# A helical minibinder against a polyketide cyclase

Target, a polyketide cyclase from unclassified Gemmatimonadota (possibly a single domain of it): MQEIRTTADIHATPERVWAVLTDFGAYRDWNPFITSASGALQPGERLELRLEPPGANGRTVRAVLLEAEPGRELRWLVEGWLSGLLDEHHCISIVDKGPNRTHVIQRSTFTGLLVPFHRARIETNLREGFETMNRALKQRVQTA

Starting binder, 77 residues: MTKEELEEKAELDEELQDAFDELMDAGNEFQEFRLENDDKDSKEYKKYRKLFRKYVKKFLKEAKKLQEFEEEVEEEN

Predicted complex (target, then binder):
């Protein structure tokens, strides 16, 4: 199992962070890593996401939304090529840290037969993508 | 490891990386095709699946070569 974890401390309420993260149609306006997103905010429904990781080719993926707990957690499973080869589970956790302060944790977990061959440069590119997204999220929620 | 073993490992690593990159491209292309094409019996769907499976086999072959090399080096140490 391989995990990529990034964090951000944001001067905004958990509700504001949630609103920006779940406004999928607006991702194209602020999100440099997930450059477009669409789908219903309901567990079991599918999302379509355009990923543009730095240093790698962009790709469009479909994911199943697993959890959408308001102000707390957004979680999805990326639909892979074949189940069991390289499966990606992504979770965004929103932690209330007091008045107008929120800690955001993004975690991608990779499982499957191909995980041992998932090279360090792929991990580096994905980590940089999430860190760039975190900075953009922070800027988006704080500039209102 | 000897200099020759380090060079052989580097070549095997590069070949495996190339095979993995090709597999990633083929898998991502197959997945993007499936986003808009759900007829698993069509000739086009079968063509994408066959190509993807070809690259899976190629990747596993290269991974086995590297694994066997590493086992030989460990037995010598």
């Amino acid at each position: 199992m391989q995990e990529i974890r990034t964090t951000a401390d944001i001067h905004a309420t958990p509700e504001r962070v949630w609103a920006v993260l779940t406004d999928f149609g607006a991702y194209r306006d602020w999100n440099p890593f997930i450059t477009s997103a669409s789908g219903a905010l309901q567990p079991g429904e599918r999302l379509e996401l355009r990923l543009e990781p730095p240093g790698a080719n962009g790709r469009t993926v479909r994911a199943v939304l697993l959890e959408a707990e308001p102000g707390r957690e957004l979680r999805w499973l990326v639909e892979g090529w074949l189940s069991g080869l390289l499966d990606e589970h992504h979770c965004i956790s929103i932690v209330d840290k007091g008045p107008n302060r929120t800690h955001v944790i993004q975690r991608s977990t990779f499982t499957g037969l191909l995980v041992p061959f998932h090279r360090a440069r792929i991990e580096t590119n994905l980590r940089e993508g999430f860190e760039t997204m975190n900075r953009a999220l922070k800027q988006r929620v704080q500039t209102a | 490891m000897t200099k020759e073993e380090l060079e052989e490992k580097a070549e095997l690593d590069e070949e495996l990386q190339d095979a993995f990159d090709e597999l990633m491209d083929a898998g991502n292309e197959f997945q993007e095709f499936r986003l808009e094409n759900d007829d698993k019996d069509s000739k086009e769907y079968k063509k994408y699946r066959k190509l993807f499976r070809k690259y899976v086999k190629k990747f596993l072959k290269e991974a086995k070569k590297l694994q066997e090399f590493e086992e030989e080096v460990e037995e010598e140490n």

The target's site combined a helical stretch (Leu114, Pro116, Phe117, His118, Arg121), strand residues (Arg50, Arg59, Thr60, Arg62) and loops (Asn57, Gly58, Trp81, Leu82, Leu86). It thus offered aromatic and aliphatic surface alongside positive charge. All structures and binding outcomes here came from a prediction model, not from experiments. Each mutant was made from the best design so far and compared with it.

## Along the binder's first helix

The first mutant combined Asp13Gln and Phe20Ile, which, from what the model said, likely diminished binding. It removed a negative charge and traded an aromatic ring for a branched aliphatic group. Neither it nor the starting design could be placed reliably on the target, so contacts could not explain the difference.

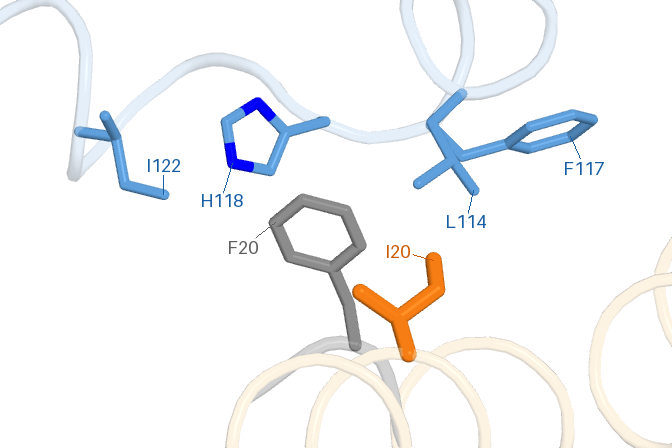
Phe20Ile near the target's Leu114, Phe117, His118 and Ile122, with the old side chain gray, the new one orange and target residues blue. These views use one predicted model apiece and draw its polar contacts as dashes; the text follows the consensus of the predictions, so the two can differ.

With Gln31Asn and Glu32Leu, the complex was predicted to form less readily. One amide became shorter and an acid became hydrophobic, but the binder's position was again too uncertain to interpret. The starting design stayed.

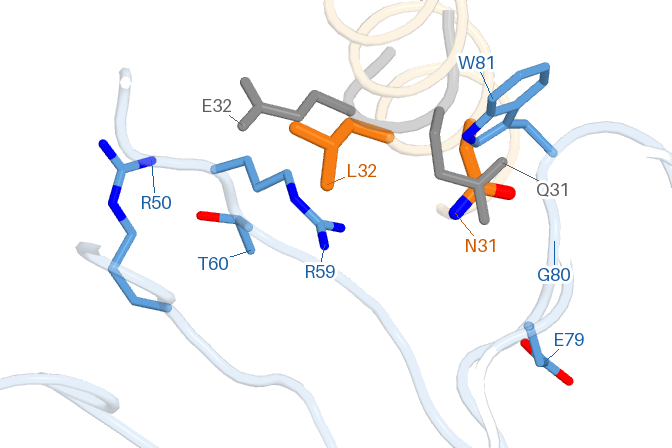
Gln31Asn and Glu32Leu near the target's Arg50, Arg59, Thr60 and Trp81.

The Leu16Ala and Met24Phe mutant was modelled as a better binder than the starting design. A credible binding mode now appeared, with Ala16 against the target's Phe117 and Phe24 against its Trp81, Leu86 and Ile122. A rigid ring plausibly suited that hydrophobic surface better than flexible methionine, although neither mutation was tested alone. Both were carried forward.

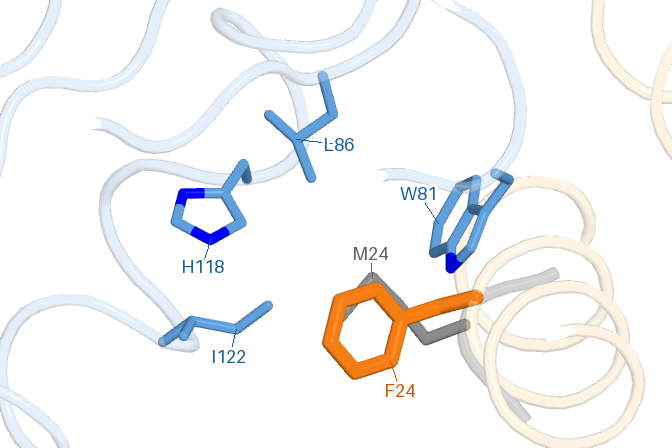
Met24Phe with the target's Trp81, Leu86, His118 and Ile122.

## Polar contacts at the strands and loop

The Asn28Thr mutant was predicted to bind less avidly than the best design so far. The binder's Asn28 had rested against the target's Arg59 and Trp81 and hydrogen-bonded to the latter. With threonine, the model no longer settled on an arrangement. This shorter, branched side chain perhaps could not reproduce the amide's bond.

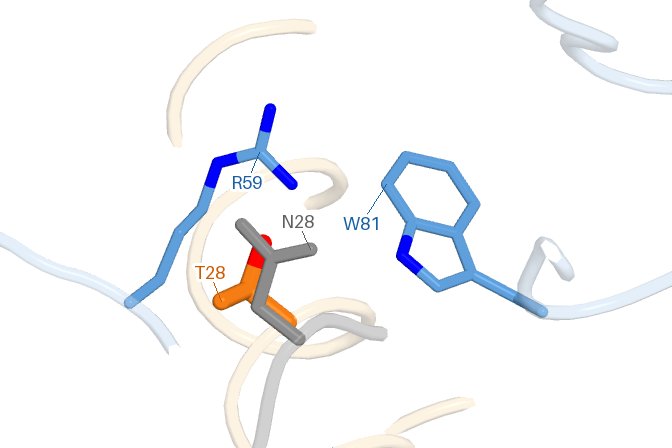
Asn28Thr with the target's Arg59 and Trp81.

According to the model, Glu32Lys likely weakened binding. The binder's Glu32 had formed a salt bridge with the target's Arg50 and a hydrogen bond to its Thr60 backbone, whereas the mutant had no dependable placement. Reversing the charge presumably turned attraction to the arginine into repulsion. Glu32 stayed.

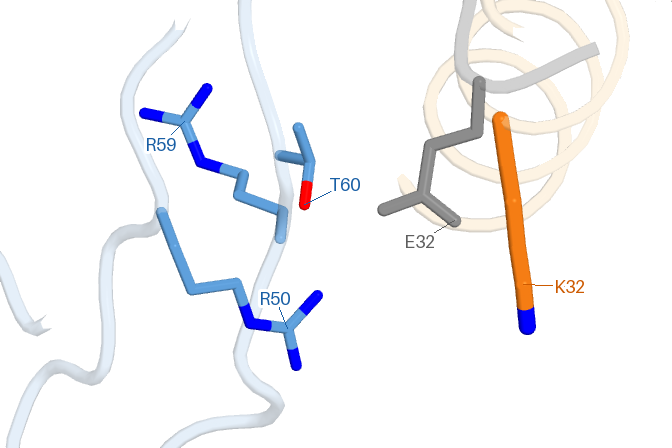
Glu32Lys with the target's Arg50, Arg59 and Thr60.

## Around the target's aromatic residues

Once the binder underwent Phe20Tyr, its complex was expected to form more readily. Phe20 had lain against the target's Leu114, Phe117, His118 and Ile122. Tyrosine gave up Ile122 but kept the others and added a hydrogen bond to His118, so its hydroxyl apparently found a polar partner while the ring stayed packed. The binder's Phe24 also gained the target's His118 and Arg121, though some contacts near Trp81 were lost. Tyr20 was kept.

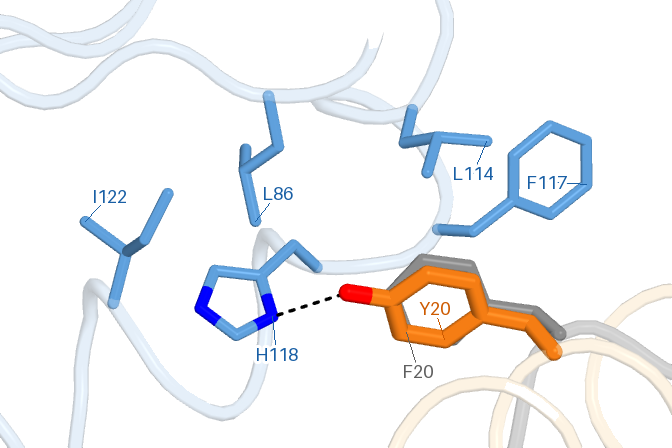
Phe20Tyr with the target's Leu114, Phe117, His118 and Ile122.

On the second helix, the Phe52Tyr mutant was computed to be about as good a binder as the best design so far. Either ring touched the target's Trp81, and here the hydroxyl found no partner on the target. The binder's Gln31 lost a hydrogen bond to the target's Glu79 backbone at no evident cost. Phe52 was retained.

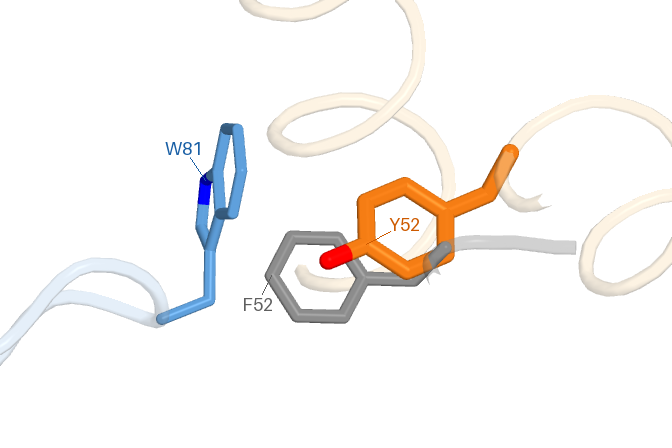
Phe52Tyr with the target's Trp81.

Back on the first helix, the Leu23Phe mutant was predicted to bind far more avidly. Leu23 had reached only the target's Trp81, while phenylalanine also reached Leu82 and Leu114, probably filling hydrophobic space between loop and helix. Neighbouring binder residues adjusted: Phe24 exchanged the target's Trp81 for Leu82, Asp25 gained a hydrogen bond to its Asn57, and the Gly27 backbone lost one to Trp81. This became the best design so far.

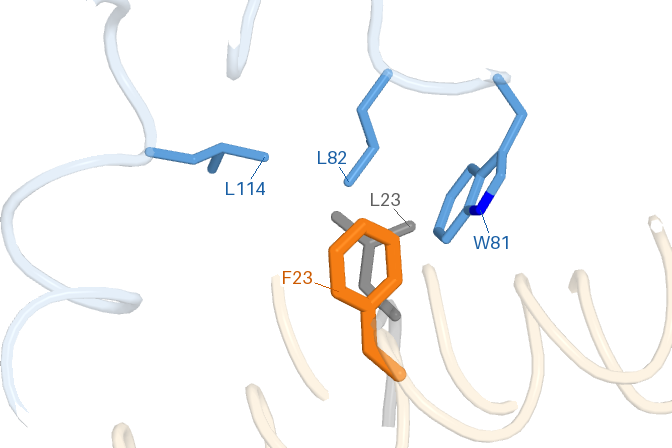
Leu23Phe with the target's Trp81, Leu82 and Leu114.

## Both ends of the interface

From what the model said, Glu32Asp together with Ala63Leu likely enhanced binding. Asp32 preserved the salt bridge to the target's Arg50 and the hydrogen bond to its Thr60 backbone, while contact with Thr60's surface passed to the binder's Leu35. On the second helix, Leu63 met the target's Phe117 as alanine had, but offered more hydrophobic surface. The binder's Phe23 lost touch with the target's Leu114. Either mutation could have driven the gain, and both were carried forward.

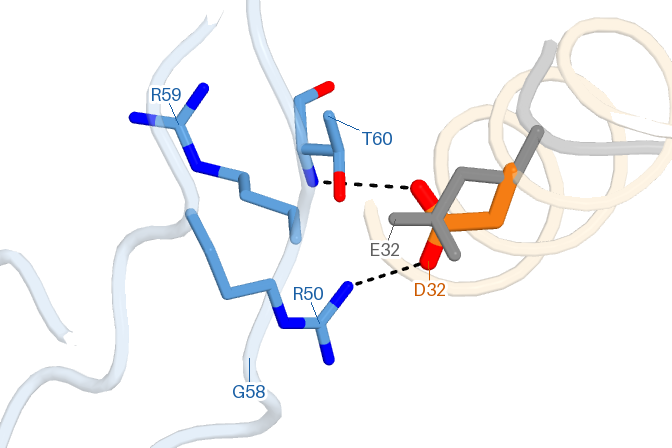
Glu32Asp with the target's Arg50, Gly58, Arg59 and Thr60.

## The middle of the first helix and its neighbours

With Phe24Trp and Gln31Leu, the complex was predicted to form far less readily. The binder's Phe24 had nestled among the target's Arg59, Leu82, His118 and Arg121, and Gln31 had touched its Trp81. The mutant could not be positioned with confidence. Tryptophan may have been too bulky, but the loss of Gln31's polar group could also have contributed.

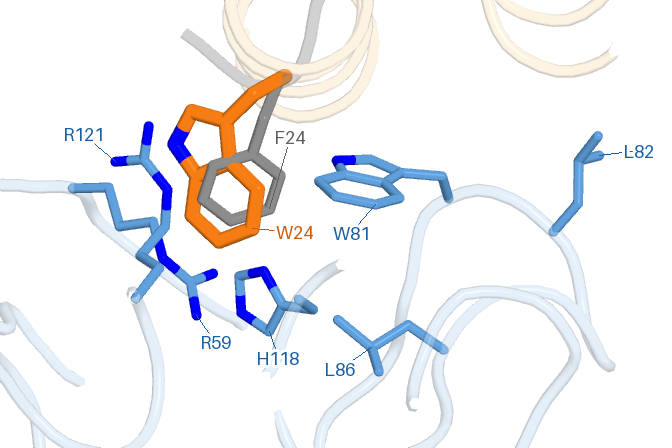
Phe24Trp with the target's Arg59, Leu82, His118 and Arg121.

Toward this target, the Tyr20Ala mutant was modelled as a far worse binder than the best design so far. Alanine still touched the target's Phe117, but lost Leu114 and His118, including the hydrogen bond. The binder's Asp25 also lost its bond to the target's Asn57. A methyl group apparently could not stand in for the ring and hydroxyl, so Tyr20 stayed.

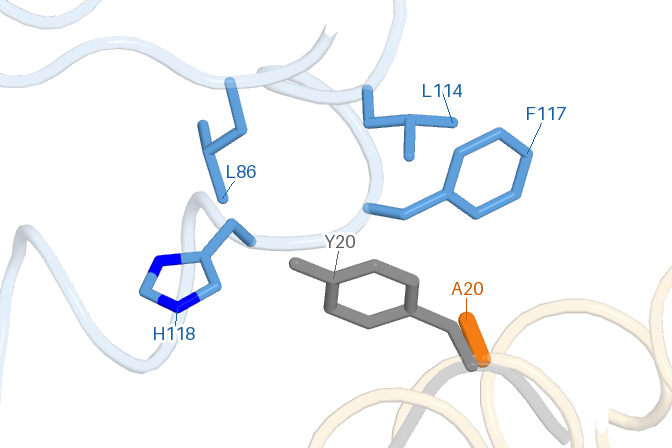
Tyr20Ala with the target's Leu114, Phe117 and His118.

The Gly27Trp and Asn28Trp mutant was expected to bind far less avidly. The binder's Gly27 had only grazed the target's Trp81, whereas Trp27 lay against it. Trp28 touched the target's Arg59, Val61 and Trp81 but lacked asparagine's hydrogen bond. Elsewhere, the binder's Phe24 lost the target's Leu82, and Asp25 lost its bond to Asn57. The added bulk seemed to buy local contact at the expense of the surrounding fit.

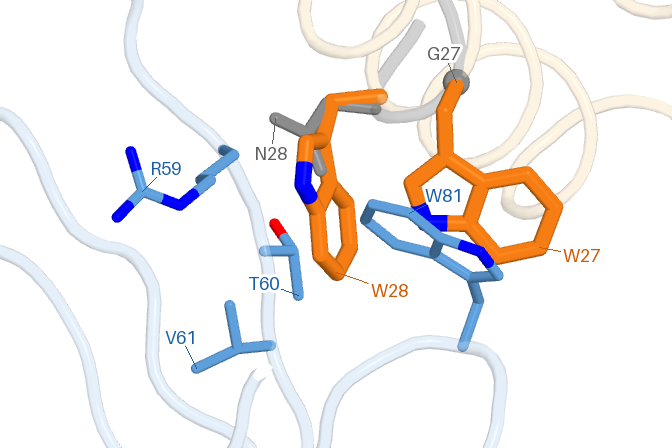
Gly27Trp and Asn28Trp with the target's Arg59, Thr60, Val61 and Trp81.

By the model's account, Gln31Met with Leu63Tyr likely diminished binding greatly. Met31 kept contact with the target's Trp81, and Tyr63 touched its Pro116 and Phe117 and hydrogen-bonded to the Phe117 backbone. However, the whole binder shifted. Its Asp13 and Gln17 gained polar bonds to the target's Arg121, but Gln17 left Phe117 and Tyr20 left Leu114. The new bonds apparently did not repay the displacement, which could not be pinned on either mutation.

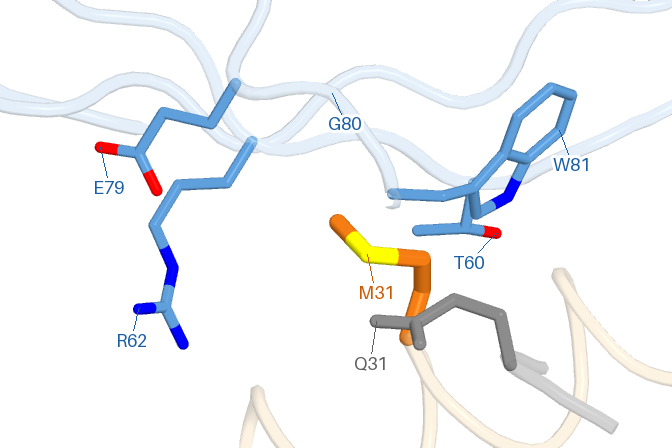
Gln31Met with the target's Thr60, Arg62, Glu79, Gly80 and Trp81.

After Gln31His, the complex was expected to form about as readily. Histidine leaned against the target's Trp81 as glutamine had, suggesting that this position accepted another polar side chain of similar size. Gln31 was retained.

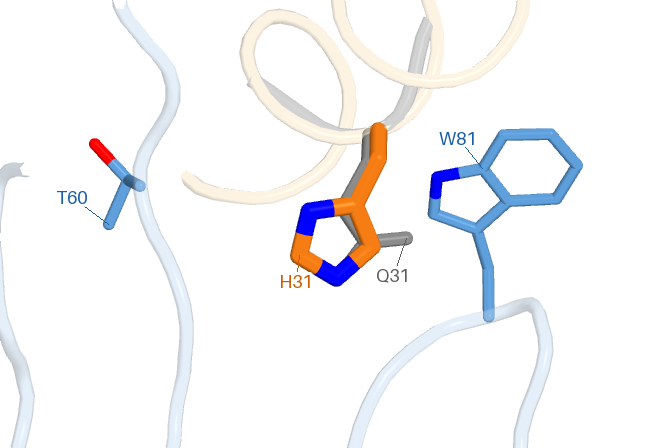
Gln31His with the target's Thr60 and Trp81.

The Phe24Leu mutant was computed to be a far worse binder, and the model could no longer dock it convincingly. Leucine was still hydrophobic, but lacked the flat ring that had fitted among the target's Arg59, Leu82, His118 and Arg121. Aromatic faces can interact favorably with arginine and histidine, so shape and aromaticity probably mattered here beyond hydrophobicity.

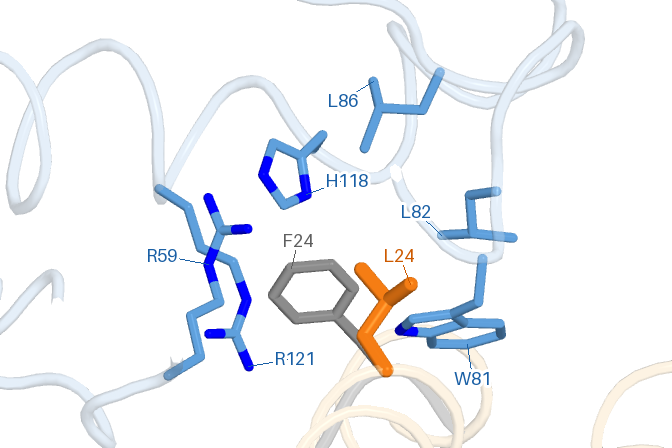
Phe24Leu laid onto the earlier design's pose, with the target's Arg59, Leu82, His118 and Arg121.

The Gly27Ser and Gln31Leu mutant was predicted to bind far less avidly than the best design so far. Ser27 touched and hydrogen-bonded to the target's Trp81, and Leu31 kept glutamine's contact with that ring, while the binder's Phe24 lost the target's Leu82. These modest changes did not readily explain so large a drop. Even a small side chain at 27 may have crowded the loop, but leucine at 31 was equally suspect.

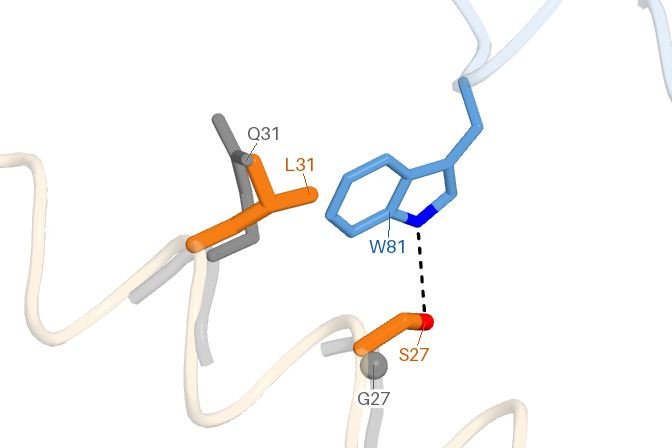
Gly27Ser and Gln31Leu with the target's Trp81.

From what the model said, Tyr20Thr with Gly27Pro likely weakened binding severely, and no trustworthy arrangement remained. Threonine removed the ring that had covered the target's Leu114, Phe117 and His118. Proline, which cannot donate a backbone hydrogen bond, may have distorted the binder's helix beside the target's Trp81. Either could have been enough.

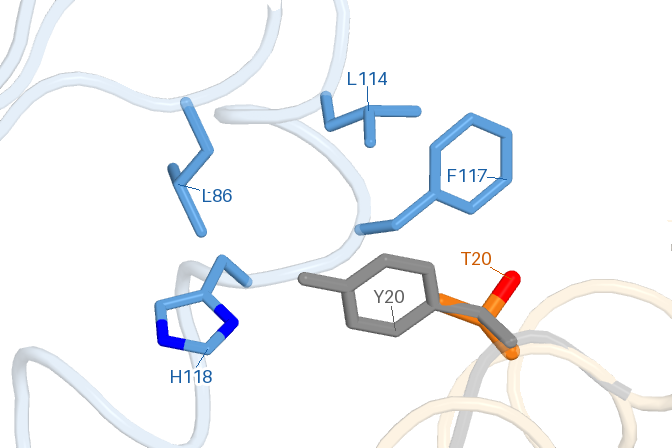
Tyr20Thr laid onto the earlier design's pose, with the target's Leu114, Phe117 and His118.

## The second helix against the target's helix

When the binder underwent Phe59Gln, the complex was predicted to form far less readily. The binder's Phe59 had sat against the target's Leu114 and Phe117, and with glutamine the binding mode became uncertain. A polar amide was presumably a poor match for that hydrophobic patch.

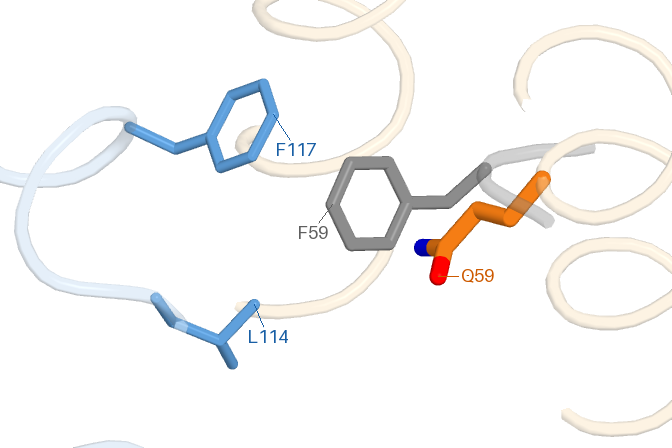
Phe59Gln laid onto the earlier design's pose, with the target's Leu114 and Phe117.

## What the target wanted from a binder

The best design overall carried Leu16Ala, Phe20Tyr, Leu23Phe, Met24Phe, Glu32Asp and Ala63Leu. It was predicted to bind far better than the start, with a confidently modelled interface.

Final binder: MTKEELEEKAELDEEAQDAYDEFFDAGNEFQDFRLENDDKDSKEYKKYRKLFRKYVKKFLKELKKLQEFEEEVEEEN

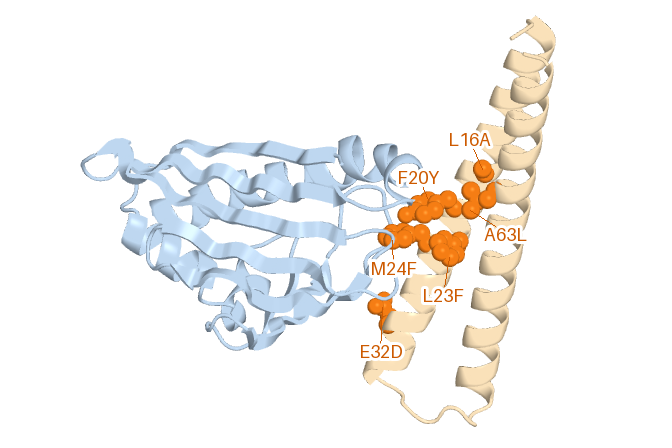
The final complex, with the target pale blue, the binder pale orange and side chains that differ from the start as orange spheres.

The predictions favored an aromatic core on the binder. Tyr20 covered the target's Leu114 and Phe117 and hydrogen-bonded to His118, Phe23 met the target's Trp81 and Leu82, and Phe24 fitted among its Arg59, Leu82, His118 and Arg121. From the second helix, the binder's Phe59 and Leu63 supplied hydrophobic cover for the target's Phe117, while either phenylalanine or tyrosine at 52 served against its Trp81.

Around that core, the predictions favored the binder's Asn28 for its bond to the target's Trp81, an acid at 32 facing the target's Arg50, and glutamine or histidine at 31. The final model also paired the binder's Asp21 and Asp25 with the target's Arg121, its Gln17 with Phe117 and its Leu35 with Thr60 and Arg62, though these positions were never varied.

The predictions argued against removing the binder's rings at 20, 24 or 59, and against a positive charge at 32. Keeping Gly27 and avoiding tryptophan at 24 or 28, leucine or methionine at 31 and tyrosine at 63 also looked safer, although that evidence came only from paired mutations. Extra contacts were not favored when the existing fit was disturbed along with them.